# Fitting a nanobody to a putative Flavobacteriales endonuclease

How does a nanobody grip a surface that is partly oily and partly polar? The target here, a putative endonuclease from Flavobacteriales, presents aromatic and aliphatic side chains among charges, amides and exposed backbone. A binder has to cover the greasy parts while offering partners to any polar groups it takes away from water. All the structures and binding changes below come from prediction, not measurement.

Target sequence: MKNYYVYIIKCSDKSYYVGITNNIERRIFEHQEGIDPYSYTFKRRPIELMFKKEFINVDQAIQFEKQLKGWSRKKKEAIINNQWDKLSELSKNNQDSSTGSE

Starting nanobody: QVQLQESGGGLVQPGGSLRLSCTASESIFRRYDMGWYRQISGKERELVARIFAGFKVSDYSDSVKGRFTITRDNTKNTVYLQMNSLKRGDTAVYYCNAERQTIYSTNNIWGQGTQVTVSS

Computed backbone of the complex, before any changes:
């Protein structure tokens, strides 16, 4: 009733898509079925859910999504693989914030 | 044995402040989202605040937003809950929590709880 999810899906072209929703099961279903022909994922199906994080506050979920969208491919892969220690090292060694996604 | 060590509870008057602390092992602290839940007598345990590993984002319940602040000290593997402007309705047992949510499952580790009583 009050749940929001920030998620990462892996597309068929190996790109990552970051999204936010209040219904993760429905949103993943919609991505797979290609209900929106203008969506980033439409031509990049099949997709695979790789990460989700639940929030009770929508503003915090939006803030989290914005941070996650700005993360490098390596940082996204670290949280997908549950390698939070690697994430700390990536941030510590980064003299500038990483903005690239691969 | 005990994986989360809580402290800082006590008795305080309305309008007062308390600071809760929770120390975890390095492996838990670096892999889990740390947070606080509370159980008000006669009610279910509810999320109070959570701070996400690797992010500069915290999640708060509406009832404490603006009054409570969760912070973390990575050098001490410790999270803090600064509770300001306390109300009688904040009286509860407060539990430190470490949560790891994957796409497959959710794992939770709980502290023993610390009593916070707001009373004149």
């Amino acid at each position: 009733m009050k749940n929001y999810y920030v998620y990462i899906i892996k597309c068929s072209d190996k790109s990552y898509y970051v999204g936010i929703t209040n219904n993760i099961e429905r949103r993943i279903f919609e991505h797979q079925e290609g209900i929106d022909p203008y969506s980033y994922t439409f031509k990049r199906r099949p997709i695979e859910l790789m990460f989700k994080k639940e929030f009770i506050n929508v503003d915090q979920a939006i803030q989290f999504e914005k941070q996650l969208k700005g993360w490098s491919r390596k940082k996204k892969e670290a949280i997908i693989n549950n390698q939070w220690d690697k994430l700390s090292e990536l941030s510590k060694n980064n003299q500038d914030s990483s903005t690239g996604s691969e | 044995q005990v994986q989360l060590q809580e402290s800082g509870g006590g008795l305080v008057q309305p309008g007062g402040s308390l600071r809760l602390s929770c120390t975890a092992s390095e492996s838990i602290f670096r892999r889990y989202d740390m947070g606080w839940y509370r159980q008000i007598s006669g009610k279910e345990r509810e999320l109070v605040a959570r701070i996400f590993a690797g992010f500069k984002v915290s999640d708060y319940s509406d009832s404490v937003k603006g009054r409570f602040t969760i912070t973390r000290d990575n050098t001490k593997n410790t999270v803090y809950l600064q509770m300001n402007s306390l109300k009688r309705g904040d009286t509860a047992v407060y539990y430190c929590n470490a949560e790891r949510q994957t796409i497959y499952s959710t794992n939770n580790i709980w502290g023993q709880g610390t009593q916070v009583t707001v009373s004149s």

Numbering runs sequentially along each chain, with no antibody scheme. Each round mutates the best design so far, called the parent, and is compared with it.

Round 1. What does R31Q do in the nanobody's CDR1? Result: predicted affinity is about level, and the parent stays. R31 only grazes target N82 and W84, and glutamine grazes just W84. The positive charge seems to contribute little in this setting.

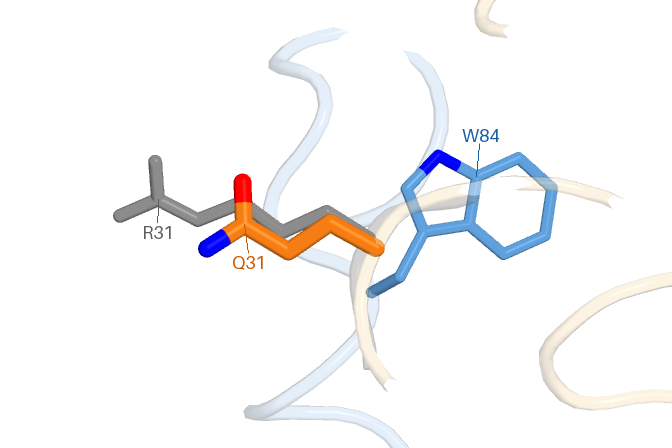
R31Q beside target W84, with the old side chain gray, the new one orange and target residues blue. Each close-up shows one of several predicted models, with close polar atoms joined by dashes; a bond that most other predictions lack is treated as absent in the text.

Round 2. How does K56R, in CDR2, fare? Result: it is predicted to be harmless, but is not adopted. K56 hydrogen-bonds to target Q67 through its backbone. Arginine keeps the charge yet makes no lasting contact, so that bond appears dispensable here.

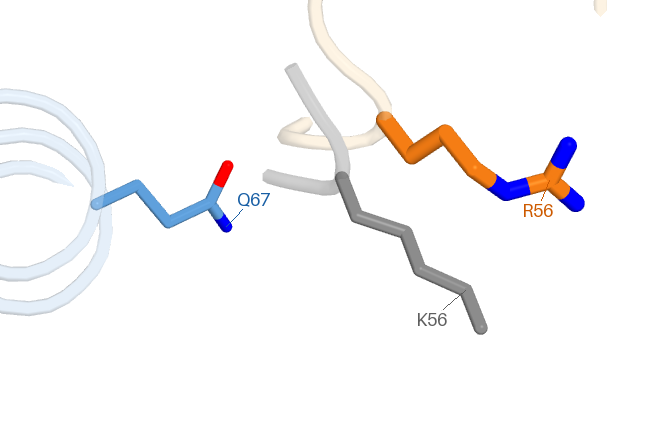
K56R near target Q67.

Round 3. What about F55D in CDR2 together with I103V in CDR3? Result: the pair is predicted to be damaging and is dropped. In the parent, binder F55 nestles among target F64, Q67, L68, W71 and W84, while I103 rests on target L49 and F51. The variant cannot be placed reliably. A charge in a greasy pocket is a plausible cause, but the shorter valine may also cost something.

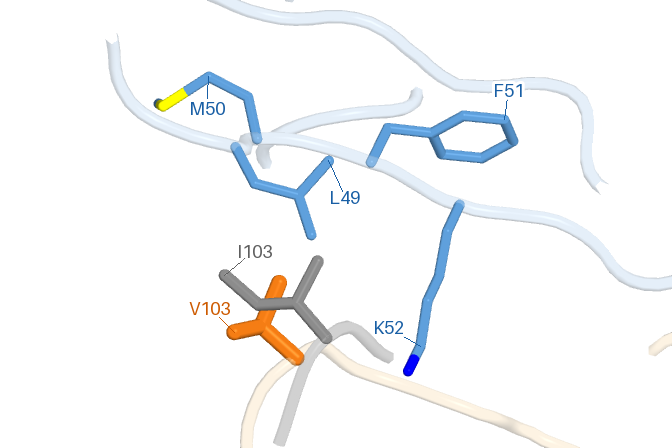
I103V laid onto the parent's pose, with target L49, M50, F51 and K52.

Round 4. What happens with K56L and D59N, both in CDR2? Result: the design ranks worse and is set aside. Besides K56's bond to target Q67, the parent has D59 touching target F55 and hydrogen-bonding to the backbone of target I56 and N57. D59 also pairs with the nanobody's own K65. Neutralizing it could weaken this network, but the binding mode becomes uncertain and neither mutation is isolated.

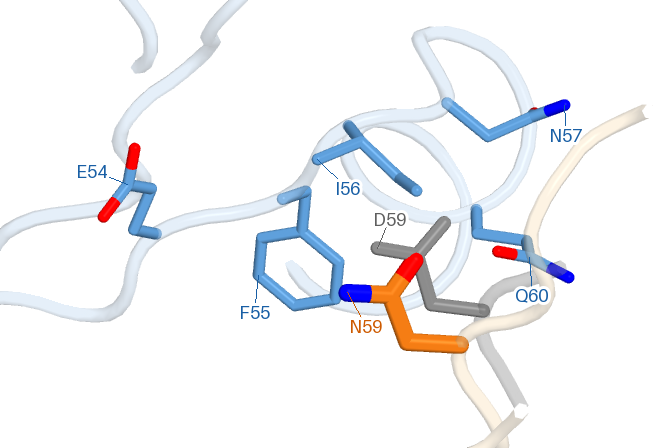
D59N with target E54, F55, I56, N57 and Q60.

Round 5. How do A53F and F55L combine in CDR2? Result: predicted affinity falls, so the parent remains. Binder A53 lies against target W84, which also lines the pocket around binder F55. No dependable complex emerges for the variant. A ring may crowd position 53, or leucine may fill the pocket less well.

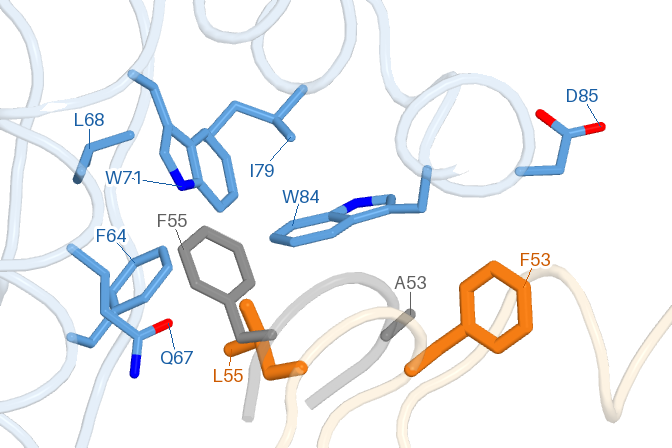
F55L and A53F among target F64, Q67, L68, W71 and W84.

Round 6. What follows from R50Y in CDR2? Result: the mutation is predicted to be harmful and is discarded. R50 donates a hydrogen bond to the backbone of target E54. With tyrosine the docking is unclear, perhaps because a stiff ring cannot fit where a flexible arginine does.

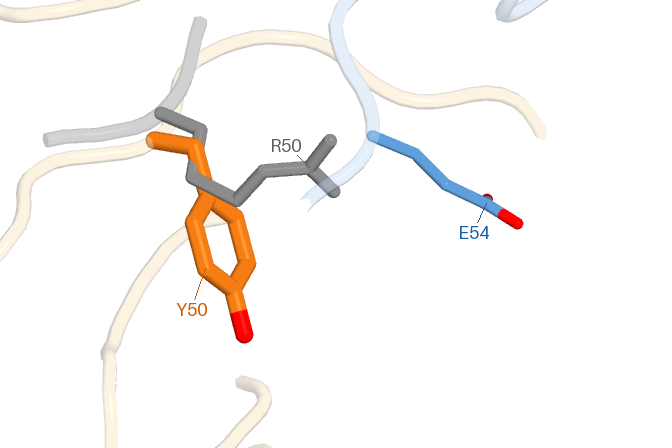
R50Y next to target E54.

Round 7. What is the effect of Q101S in CDR3? Result: it is predicted to be tolerated, and the parent is unchanged. Q101 reaches the backbone of target E54, whereas the shorter serine holds no persistent contact. That hydrogen bond seems to be worth little.

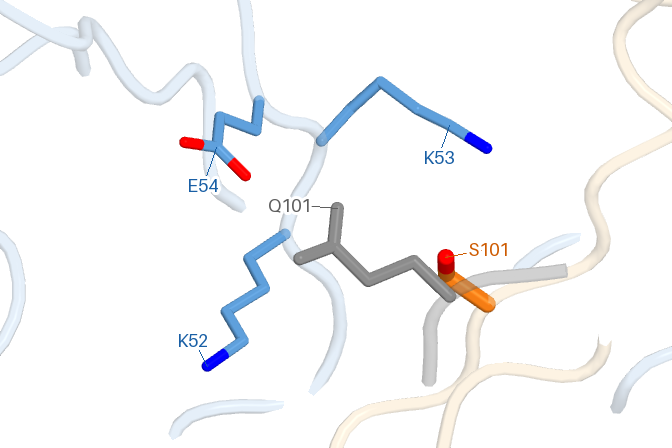
Q101S near target K52, K53 and E54.

Round 8. And R100N, next door in CDR3? Result: predicted affinity rises, and this becomes the parent. R100 only brushes target N82, but asparagine hydrogen-bonds to it. Binder T102 also settles against N82 and binder R31 against target D85, while Q101 loses its bond to E54. A short amide, able to donate and accept hydrogen bonds, seems well matched to the target's own asparagine.

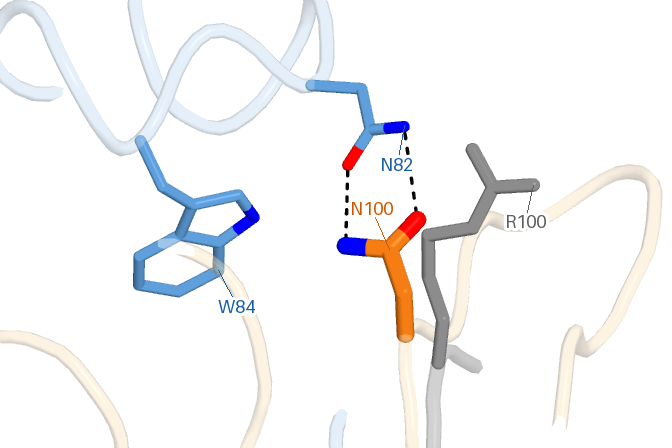
R100N with target N82 and W84.

Round 9. What does F55R do in CDR2? Result: the design ranks far worse and is rejected. The parent's ring sits among target F64, Q67, L68, W71 and W84, and with arginine there is no trustworthy pose. This lone mutation suggests that a long, charged chain cannot substitute for a hydrophobic ring in that pocket.

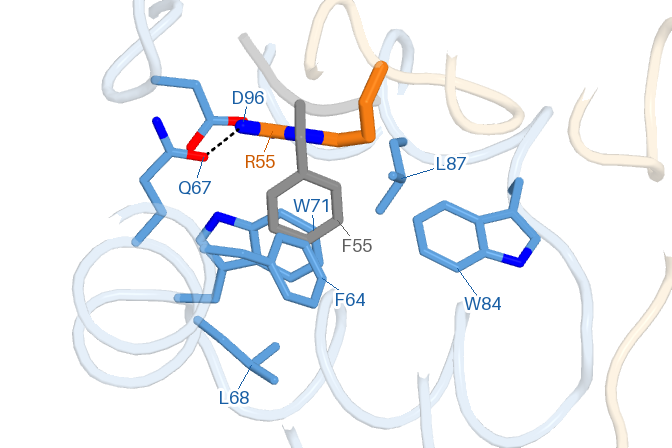
F55R amid target F64, Q67, L68, W71 and W84.

Round 10. How does CDR1 respond to R30V? Result: predicted affinity hardly moves, and the parent stands. Valine leans on target D85 as arginine does, although binder R31 loses its contact there. Despite the nearby acid, position 30 apparently needs no positive charge.

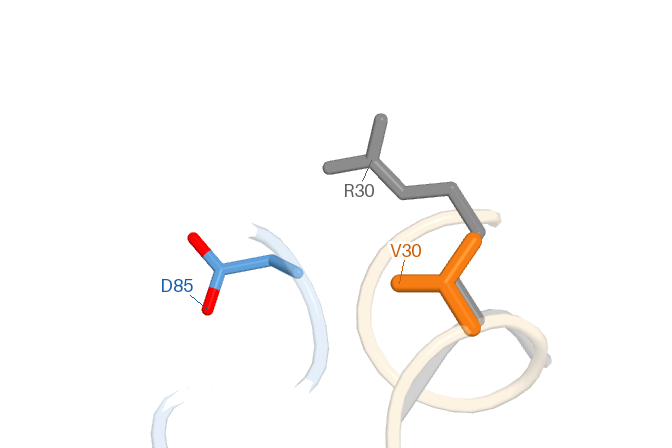
R30V beside target D85.

Round 11. What about R30K at the same spot? Result: this too is predicted to be harmless, and is not kept. Lysine still rests on target D85, while binder R31 trades its D85 contact for a hydrogen bond to the backbone of target N82. Position 30 looks permissive.

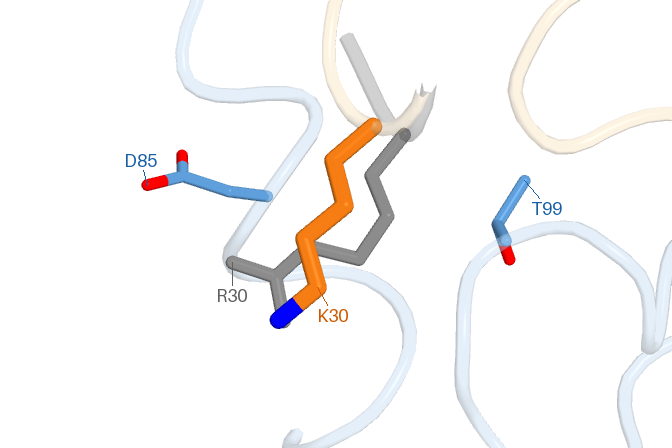
R30K with target D85 and T99.

Round 12. What comes of F55G in CDR2? Result: predicted affinity falls sharply, and the parent is retained. Glycine leaves no side chain to meet target F64, L68, W71 and W84, and the complex is no longer modelled convincingly. It may also loosen the loop. With both arginine and glycine faring badly, the ring itself probably anchors the interface.

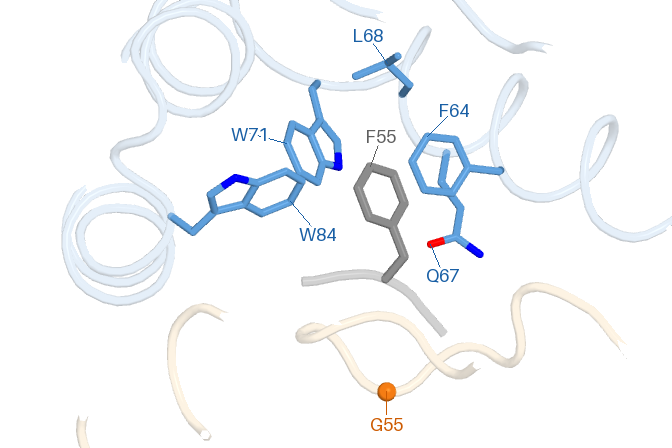
F55G laid onto the parent's pose, with target F64, Q67, L68, W71 and W84.

Round 13. How do R31Q in CDR1 and A53T in CDR2 fare together? Result: the pair is predicted to be strongly advantageous and becomes the parent. R31 simply lies against target W84 and D85. Q31 keeps the W84 contact and hydrogen-bonds to the backbone of N82, W84 and D85, as well as to the N82 side chain. T53 touches W84, as alanine does, and binder R50 loses its bond to target E54. The glutamine network is an appealing explanation, but R31Q alone makes no difference in round 1, so it may depend on T53, N100 or both. Neither mutation can take sole credit.

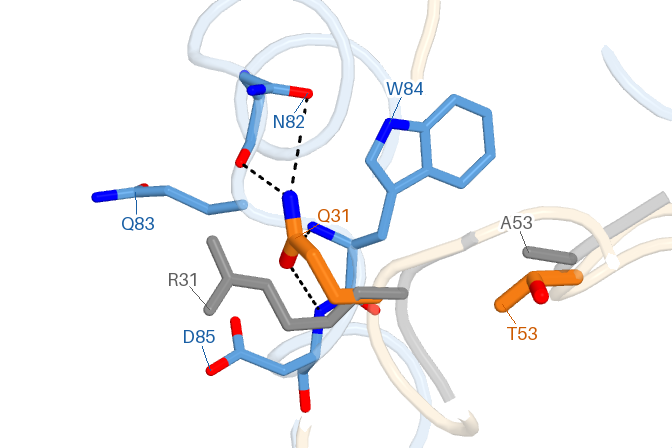
R31Q and A53T with target N82, Q83, W84 and D85.

Round 14. What happens with D33S in CDR1 and T53I in CDR2? Result: the combination ranks worse and is left behind. D33 forms a salt bridge with target K53, which serine scarcely reaches. Isoleucine keeps threonine's contact with target W84, and binder R50 regains its E54 bond. The lost charge pair is a likely cost, though the bulkier isoleucine may share the blame.

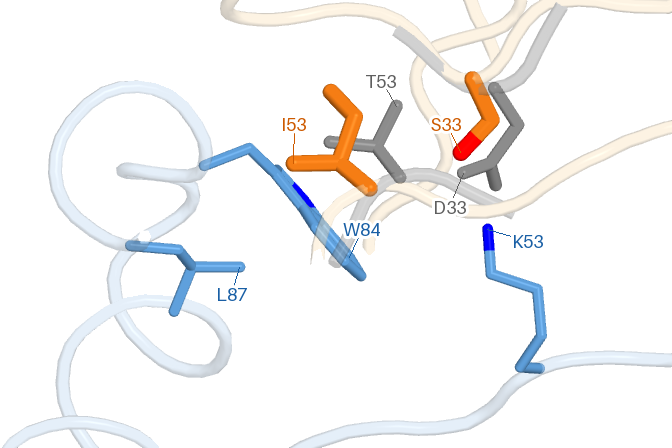
T53I and D33S with target K53, W84 and L87.

Round 15. How does K56R behave in CDR2 of this parent? Result: predicted affinity is essentially unchanged, so lysine stays. The backbone bond to target Q67 survives this time, while a contact with target S101 disappears. Either basic side chain appears to serve.

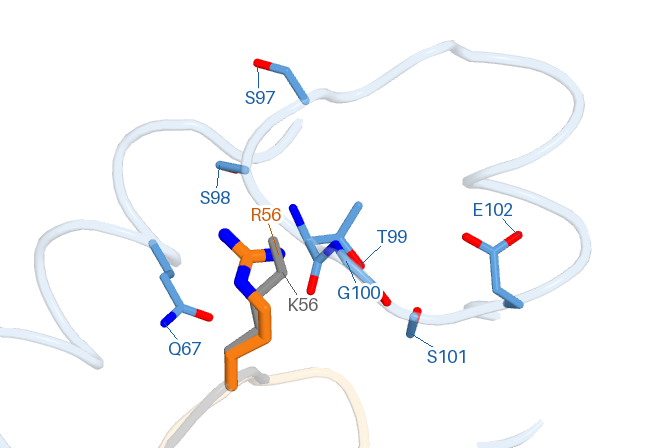
K56R with target Q67 and residues S97 to E102.

Round 16. And Q101S in CDR3, on this background? Result: it is predicted to be helpful and gives a new parent. Q101 now merely skims target K53 and E54, and serine skims target N82 instead. Elsewhere, framework K65 gains a hydrogen bond to target N57. The weak local contacts do not explain the gain, but the contrast with round 7 shows that a mutation's effect can depend on the rest of the design.

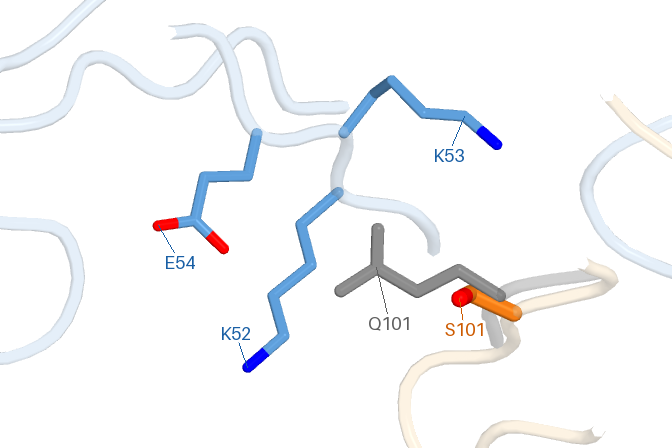
Q101S alongside target K52, K53 and E54.

Round 17. What do Q31H in CDR1 and F55S in CDR2 bring? Result: they are predicted to be severely damaging and are dropped. The parent's Q31 bonds to target N82, W84 and D85, and its F55 fills the aromatic pocket. The variant finds no credible placement. Losing the ring fits the earlier rounds, but histidine's share is unknown.

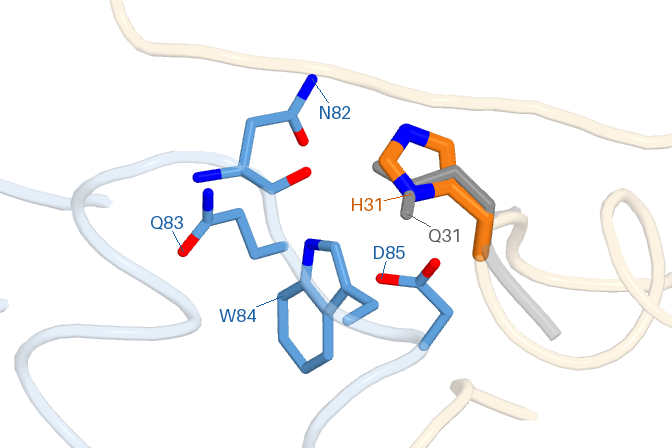
Q31H with target N82, Q83, W84 and D85.

Round 18. What about R30N in CDR1 with F52N in CDR2? Result: predicted affinity falls steeply, and the parent holds. N30 still touches target D85 and bonds to its backbone. Binder F52 covers target K53, F55 and F64, but asparagine reaches only K53. Binder K56 also loses its bond to target Q67, and D59 its contact with target F55. Since position 30 accepts other residues, the missing ring is the likelier cause, though it is not tested alone.

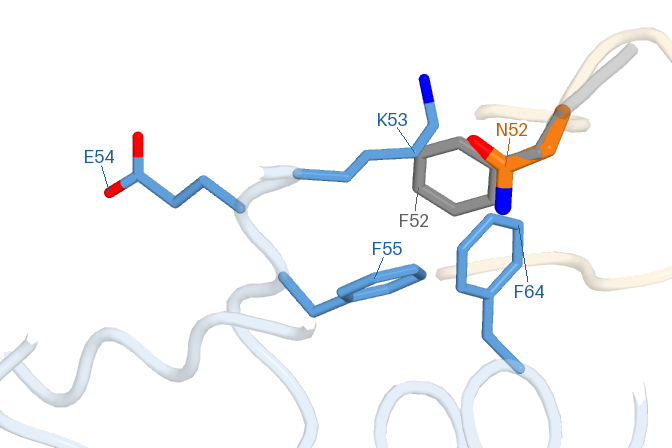
F52N with target K53, E54, F55 and F64.

The best design is the round 16 parent, carrying R31Q, A53T, R100N and Q101S. It ranks far better than the start, and its interface is predicted with confidence.

Final nanobody: QVQLQESGGGLVQPGGSLRLSCTASESIFRQYDMGWYRQISGKERELVARIFTGFKVSDYSDSVKGRFTITRDNTKNTVYLQMNSLKRGDTAVYYCNAENSTIYSTNNIWGQGTQVTVSS

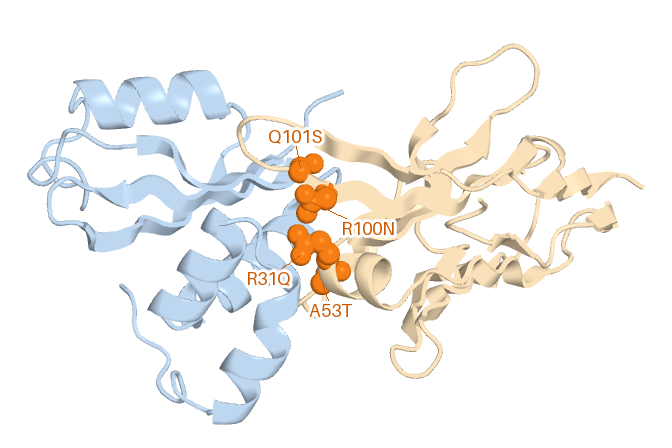
The final complex, with the target pale blue, the binder pale orange and the side chains that differ from the start as orange spheres.

So what does this target want? The predictions favor an aromatic core with polar contacts around it. The clearest case is binder F55, in the pocket formed by target F64, Q67, L68, W71 and W84. Binder F52 probably supports it by covering target F55 and F64, while V57 lies along the target's Q60–F64 helix and I103 on its L49–F51 strand.

At the target's N82–D85 stretch, the models favor neutral hydrogen-bonding side chains: asparagine at binder position 100, and glutamine at 31 in company with threonine at 53. In that setting, a small serine is preferred at 101. Binder D33, paired with target K53, and D59, facing the backbone of target I56 and N57, look worth keeping, though each is changed only alongside another mutation. Position 30 is flexible, and 56 takes lysine or arginine. The predictions argue most strongly against charging or emptying position 55, then against tyrosine at 50 and, more tentatively, a small polar residue at 52 or extra bulk at 53.